How can a small protein grip a surface made largely of loops? The site on this target, CD209 antigen-like protein D from Haliotis rubra, mixes greasy side chains with charged ones and exposed backbone. A binder must cover the greasy parts while repaying any polar group it strips of water.

The target sequence is: MLPVFTVKNLTWHDASDACQKMSADLVSFNTPEEYQFLQKHAPADTISWFWAGGYYHNTWQWVDGTTATNIQWYTGFPKHAPNDTDYRLAINNKTPERFTLYEALRTSEKPFICERPHLSA

The starting design, a 63-residue minibinder, is: MLKLEKRKYGVIVKKGDNEVYIPFSLIKYMKSEKLSIETYAIGFLGLSKKDAKKVFKFLKENQ

Predicted complex (target, then binder):
């Protein structure tokens, strides 16, 4: 799985569309190894945060179809009552607590991380 | 139209509406895994073969 780190700020849905135009999706954190890999390579000198592919529908879910489990929340999050419409997961890229997740309004414009699509079953 | 800008830890690649950051550490990783940087640039970034070769050359020269 190879990432693309974007610099352009887009809403969550526009970011998702941009990833799909690259034959990719917004990033999903499925394993600790993927988390560590992305944290190691993410451009800490330029970009403070990224959209990730997390949304709420009954539970937090990733756009790759998996359930988001074991979320490492940025301190003070989650802040919002479960709501499946307005909030999406974003990645903090600033120290301290680099590569922890937080809730952000889907209309906010942020840079984002795309990852390669999974092979079809 | 292709624009390449060096940063401390990587390169920003601008073409049309796309603006992406390619970290040097990711290039090292791809080389160690025998993954093609050209295929990454074409397949993910949507660059022409000519532009992808320019990106690869720029990355090698500025690591």

Every structure and binding outcome here comes from a computer prediction, not from a measurement. Each variant is made from the reference, the best design so far, and compared with it. Substitutions are always in the binder.

## Variant 1

Q: Tyr21, in the third strand, pairs backbones with target Phe5, touches Pro43 and Thr46, and hydrogen-bonds to Asp45. In the second helix, Tyr40 covers target Leu2 and Val4 and bonds to Pro3's backbone, while Leu45 meets Val4. Do Tyr21→Ile, Tyr40→Phe and Leu45→Tyr make a stronger or weaker candidate?

A: Much weaker, the prediction says. Ile21 keeps the backbone pairing, but both tyrosine hydrogen bonds vanish, and Tyr45 finds no steady partner. Losing the hydroxyls may matter, though the three changes cannot be separated.

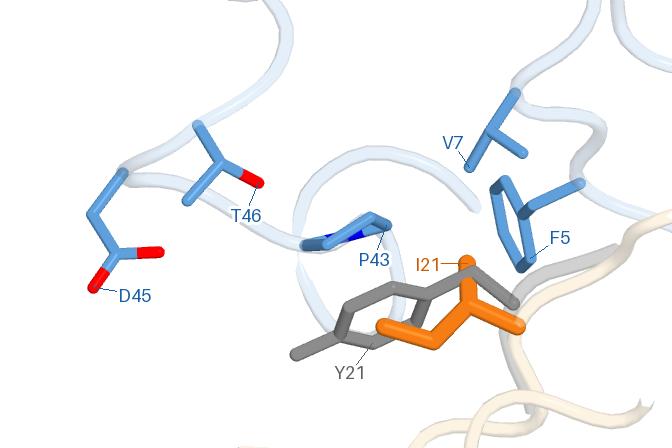
Tyr21→Ile near target Phe5, Pro43 and Asp45, with the old side chain gray, the new one orange and target residues blue. Throughout, dashed lines are the polar contacts of just the one model drawn; the discussion ignores those that don't recur across predictions.

## Variant 2

Q: Leu45 rests against target Val4. Would you keep or drop Leu45→Val alone?

A: Keep it; predicted binding improves, and this becomes the reference. Val45 only grazes Val4, but binder Lys8 gains a backbone hydrogen bond to target Asp45, and binder Asp17 forms a salt bridge with target Lys8. Perhaps the smaller side chain lets the binder settle differently.

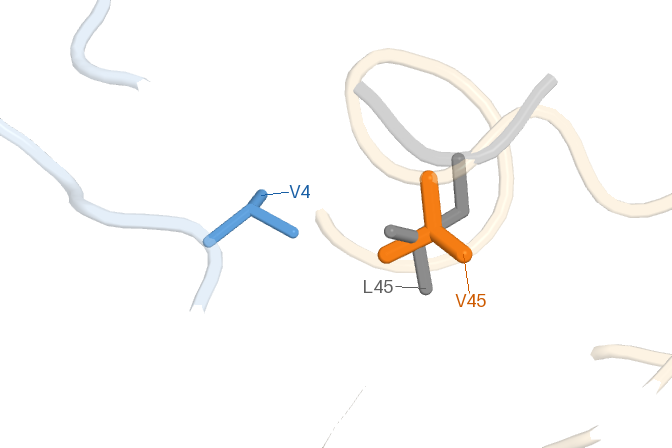
Leu45→Val beside target Val4.

## Variant 3

Q: Ile12, in the second strand, touches target Val7, and Val20, in the third, touches Val4. With Ile12→Gln and Val20→Phe, is the design at least as good as the reference?

A: No, it is predicted to fall short. Phe20 adds contact with target Thr6, but Gln12 hardly reaches Val7 and the salt bridge goes. A polar amide is plausibly a poor companion for valine.

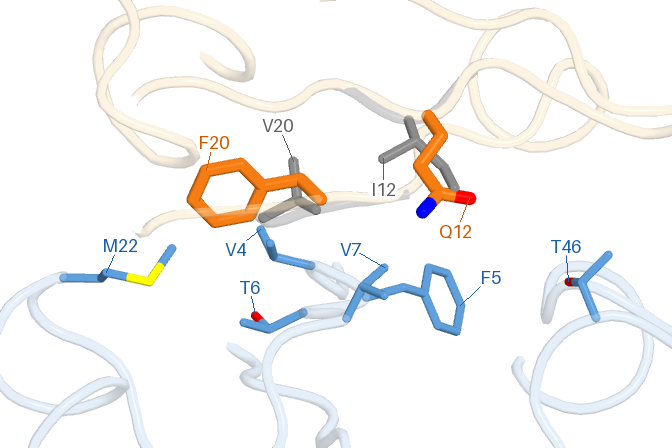
Val20→Phe and Ile12→Gln near target Val4, Thr6 and Val7.

## Variant 4

Q: Tyr29, in the first helix, leans on target Phe37. Phe44, in the second, spreads over a patch including target Leu2, Val4, Met22 and Arg116. Are Tyr29→Gln and Phe44→Asn neutral together?

A: No, the pair is computed to be detrimental. Gln29 gains a hydrogen bond to target His41, but Asn44 only skims the patch, and binder Lys8 and Tyr21 lose their bonds to target Asp45. Either substitution could be responsible.

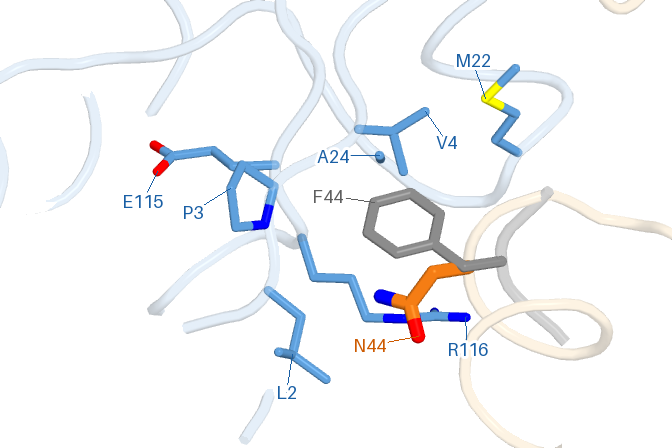
Phe44→Asn near target Leu2, Val4, Met22 and Arg116.

## Variant 5

Q: Pro23, in the third strand, sits on target Phe5. Leu35, in a loop, touches target Leu2, as does Tyr40, which also holds Pro3 and Val4. Should Pro23→Asn, Leu35→Met and Tyr40→Ser strengthen or weaken binding?

A: They are predicted to weaken it greatly. Met35 still meets Leu2, but Asn23 leaves Phe5 for target His41, and Ser40 loses the bond to Pro3. Serine is probably too short to replace tyrosine's ring and hydroxyl.

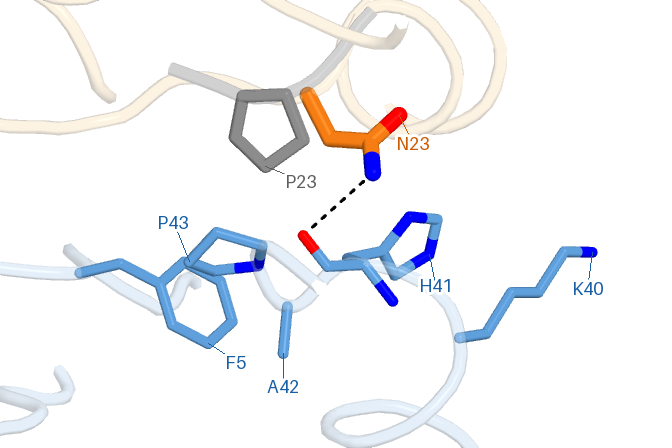
Pro23→Asn near target Phe5 and His41.

## Variant 6

Q: Val20 contacts target Val4, and Leu35 contacts Leu2. Do we keep or drop Val20→Trp with Leu35→Phe?

A: Drop it; modelled binding suffers. The rings reach further, to target Thr6 and His118 respectively, yet the salt bridge and binder Ile12's contact with target Val7 disappear. As with Phe20, bulk may be displacing the neighbouring strands.

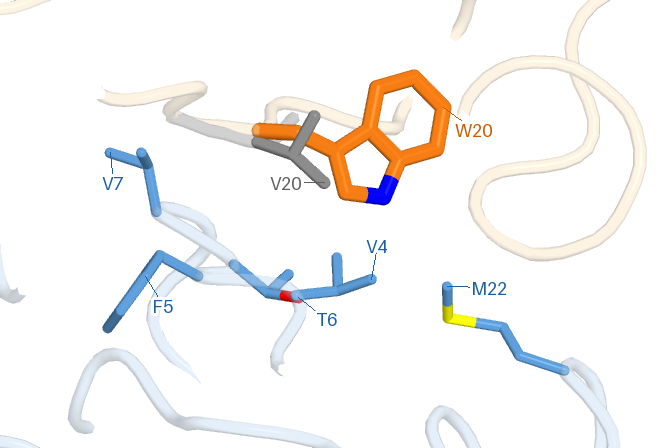
Val20→Trp near target Val4 and Thr6.

## Variant 7

Q: Glu19, in the third strand, pairs backbones with target Val7 and lies against target Lys8. Ser25, in the first helix, hydrogen-bonds to target His41. Do Glu19→Met and Ser25→Arg at least match the reference?

A: No, the prediction puts them far below it. Met19 keeps the pairing but leaves the lysine, and Arg25 trades the His41 bond for contact with target Lys40. Removing a negative charge and adding a positive one, each near a lysine, is likely unfavorable.

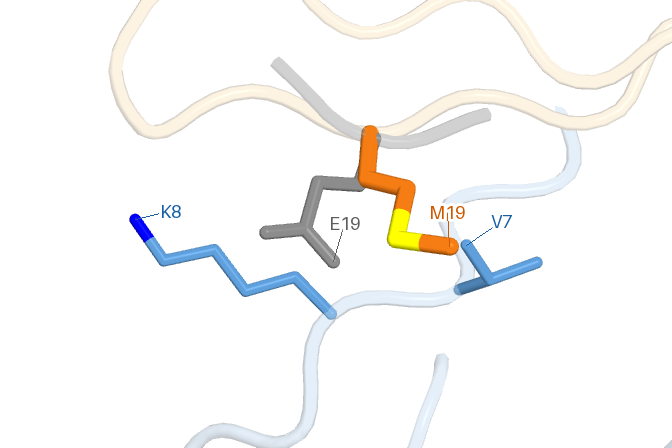
Glu19→Met beside target Val7 and Lys8.

## Variant 8

Q: Tyr9, in a loop, touches target Asp45, Ile12 touches Val7, and Glu19 engages Val7 and Lys8. Is combining Tyr9→Phe, Ile12→Pro and Glu19→Asp neutral?

A: No, it is expected to do great harm. Phe9 and Asp19 keep their partners, but Pro12 loses Val7, and both the salt bridge and binder Lys8's hold on target Asp45 go. Proline lacks a backbone NH and may distort the strand.

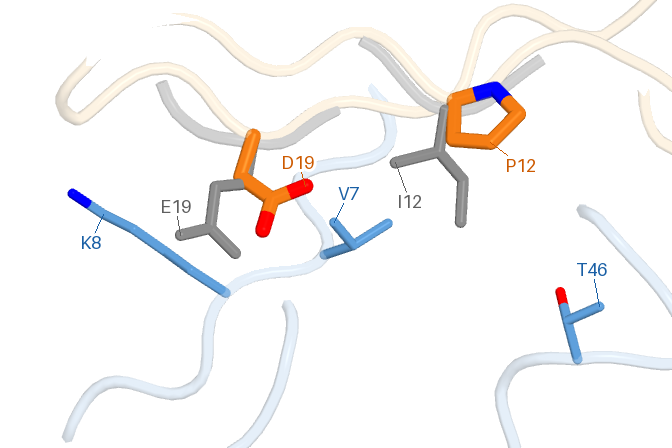
Glu19→Asp and Ile12→Pro near target Val7 and Lys8.

## Variant 9

Q: Tyr9 lies against target Asp45, while Ile37, in the second helix, has no lasting target contact. Is the variant with Tyr9→Gln and Ile37→Leu stronger or weaker?

A: Stronger in the model, so both substitutions enter the reference. Gln9 hydrogen-bonds to the backbone of target Ala44 and Asp45, and its own backbone also bonds to Asp45. A flexible amide seems well suited to this loop. Leu37 remains out of contact, though an indirect contribution is possible.

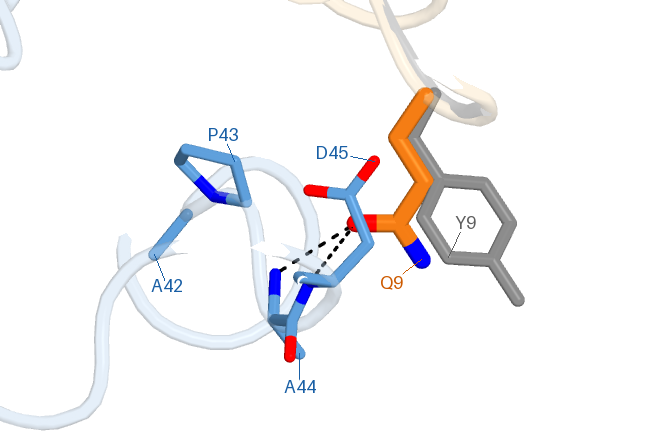
Tyr9→Gln beside target Ala44 and Asp45.

## Variant 10

Q: Asp17, in a loop, makes the salt bridge with target Lys8, and Val45 brushes target Val4 and Met22. Would you keep Asp17→Lys with Val45→Phe?

A: Drop it; predicted binding declines. Lys17 puts like charges together and the bridge is lost. Phe45 packs against Val4, but binder Phe44 gives up some contacts, suggesting crowding.

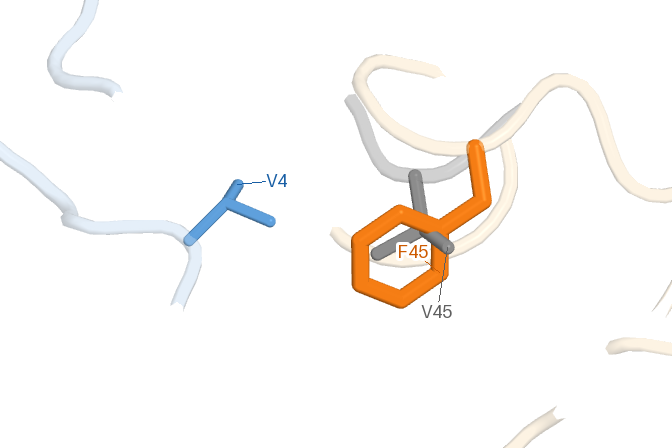
Val45→Phe beside target Val4.

## Variant 11

Q: Glu19 still adjoins target Val7 and Lys8, and Phe44 covers the patch around target Leu2 and Arg116. Do Glu19→Tyr and Phe44→Lys give something as good as the reference?

A: No, the computed result is far poorer. Tyr19 keeps the backbone pairing but abandons Lys8, and Lys44 makes only glancing contacts. Charge may again be the trouble, since an acid leaves a lysine and a base arrives near an arginine.

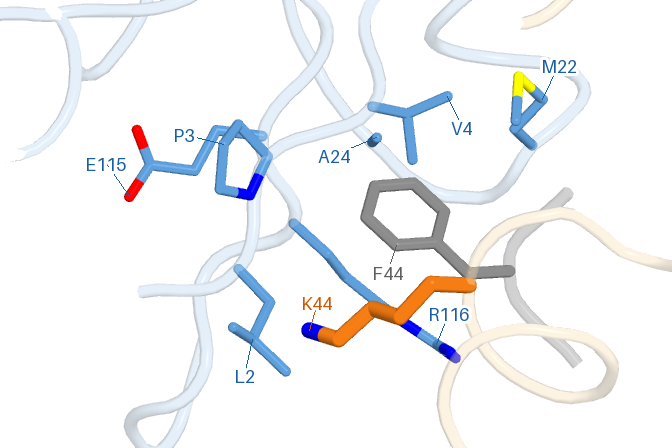
Phe44→Lys near target Leu2, Val4, Met22 and Arg116.

## Variant 12

Q: Asn18, in the third strand, grazes target Met22. In the second helix, Gly43 bonds through its backbone to target Arg116, and Phe44 covers its broad patch. Are Asn18→Leu, Gly43→Asn and Phe44→Asn jointly neutral?

A: No, they are predicted to be beneficial, and all three join the reference. Leu18 and Asn43 keep the old contacts, while Asn44 exchanges extensive packing for a hydrogen bond to target Leu2's backbone. The contacts do not readily explain the gain. Asn44 also appears in the losing fourth variant, so its companions evidently matter.

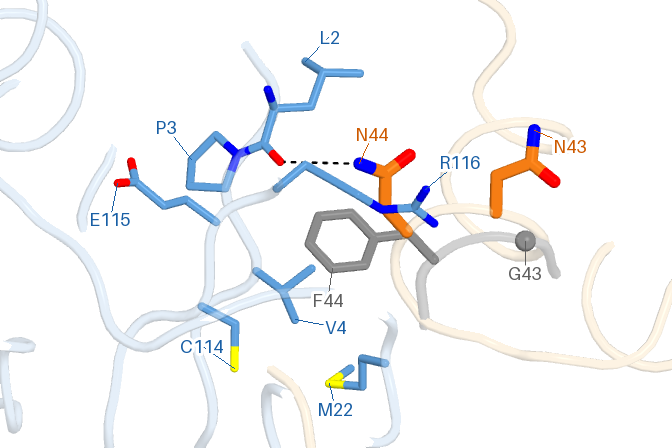
Phe44→Asn and Gly43→Asn near target Leu2 and Arg116.

## Variant 13

Q: Ile12 touches target Val7, and Glu19 engages Val7 and Lys8. Do Ile12→Leu and Glu19→Ile make a stronger or weaker candidate?

A: Weaker, by prediction. Both keep their partners, but binder Asn44 loses its bond to target Leu2, and binder Tyr21 and Pro23 shed some packing. The local contacts explain little, although losing the acid near target Lys8 may contribute.

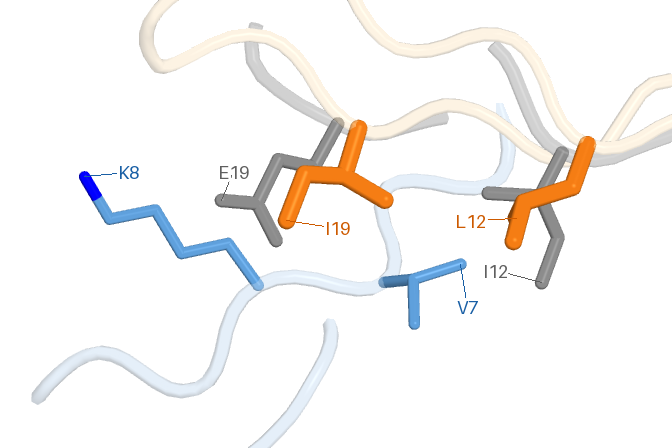
Glu19→Ile and Ile12→Leu beside target Val7 and Lys8.

## Variant 14

Q: Pro23 contacts target Phe5 and Pro43, Tyr29 contacts Leu2 and Phe37, and Asn43's backbone bonds to Arg116. Keep or drop Pro23→Tyr, Tyr29→Gln and Asn43→Gln?

A: Drop them; expected binding falls sharply. Tyr23 and Gln43 retain those contacts, and Gln29 swaps Leu2 for His41. However, binder Lys8 and Gln9 lose hydrogen bonds to target Asp45, perhaps because the larger residue at 23 nudges the loops apart.

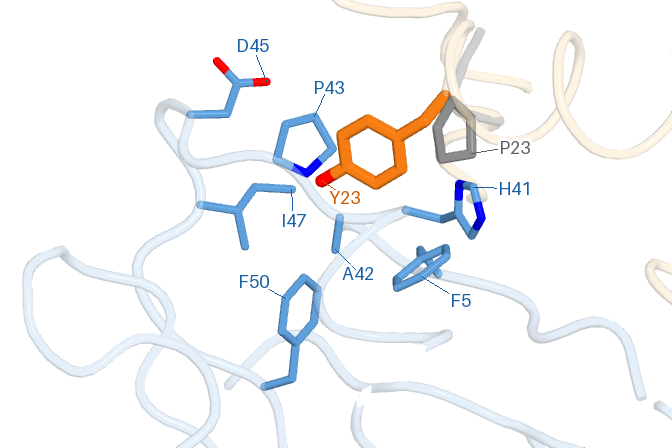
Pro23→Tyr near target Phe5, Pro43 and Asp45.

## Variant 15

Q: Glu19 lies by target Val7 and Lys8, and Pro23 by Phe5 and Pro43. Does Glu19→Ile with Pro23→Leu meet the reference's standard?

A: No, it misses widely in the model. Ile19 keeps its contacts and Leu23 adds target Ala42, yet the backbones of binder Lys8 and Gln9 release target Asp45. Ile19 costs less alongside Leu12, which suggests that compact, rigid Pro23 helps position the binder.

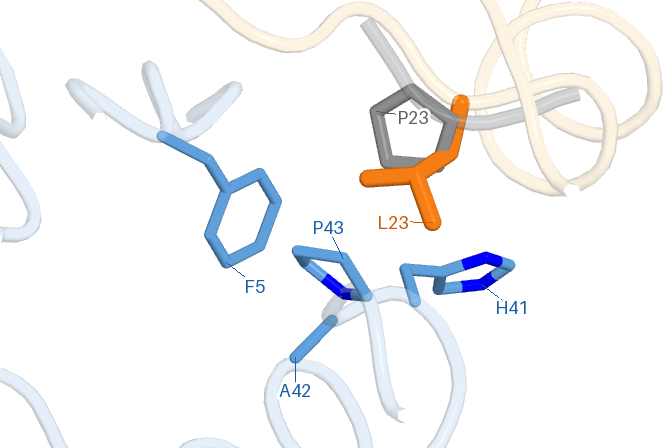
Pro23→Leu near target Phe5, Ala42 and Pro43.

## Variant 16

Q: Gln9 hydrogen-bonds to target Ala44 and Asp45, and Leu18 brushes Met22. Is Gln9→Asn with Leu18→Gln a neutral change?

A: No, it is predicted to be very damaging. Gln18 still brushes Met22, but Asn9 scarcely meets Asp45, and binder Lys8 loses its bond there too. One carbon shorter, the amide probably cannot reach the target backbone.

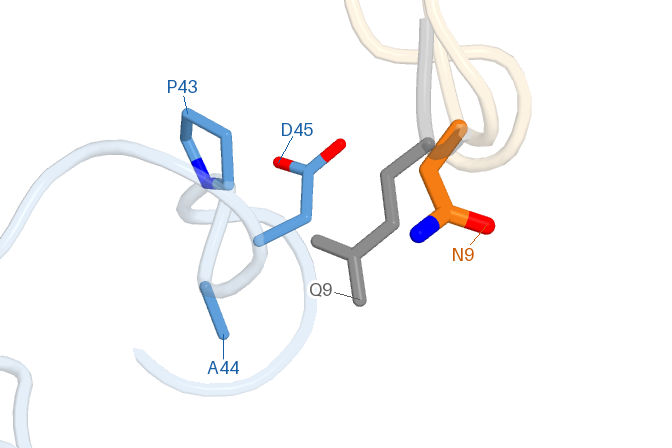
Gln9→Asn beside target Ala44 and Asp45.

## What the target wants

The best design is the twelfth variant, predicted to bind far better than the start, with a confidently modelled interface. It carries Tyr9→Gln, Asn18→Leu, Ile37→Leu, Gly43→Asn, Phe44→Asn and Leu45→Val.

Its sequence is: MLKLEKRKQGVIVKKGDLEVYIPFSLIKYMKSEKLSLETYAINNVGLSKKDAKKVFKFLKENQ

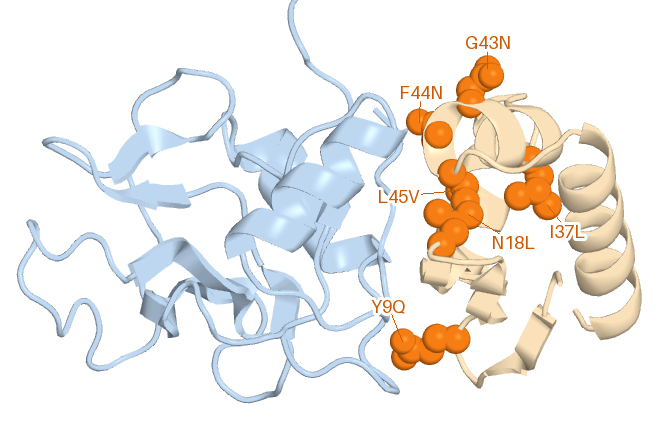
The final complex, with the target pale blue, the binder pale orange and the side chains that differ from the start as orange spheres.

The predictions favor a binder strand whose backbone, at positions 19 and 21, pairs with target Val7 and Phe5. On one side, the target's Ala44–Asp45 loop wants hydrogen bonds, supplied by binder Lys8's backbone, the long amide of Gln9, and Tyr21. Target Lys8 is best met by acids, binder Asp17 and Glu19, and target His41 by small, polar Ser25.

The greasy surface favors compact binder residues: Ile12 at target Val7, Val20 and Val45 near Val4, and Pro23 at Phe5. Binder Tyr29, Met30, Leu35 and Tyr40 gather around target Leu2, with Tyr40 also bonding to Pro3's backbone. Position 44 can be polar, given suitable companions.

The predictions discourage large rings at binder positions 20 and 45, replacing Ile12, Pro23 or Tyr40, shortening Gln9, and placing positive charge near the target's lysines or Arg116. Most of these lessons rest on combined substitutions and remain inferences, but a recurring warning is the loss of hydrogen bonds to target Asp45, which accompanies most of the largest predicted declines.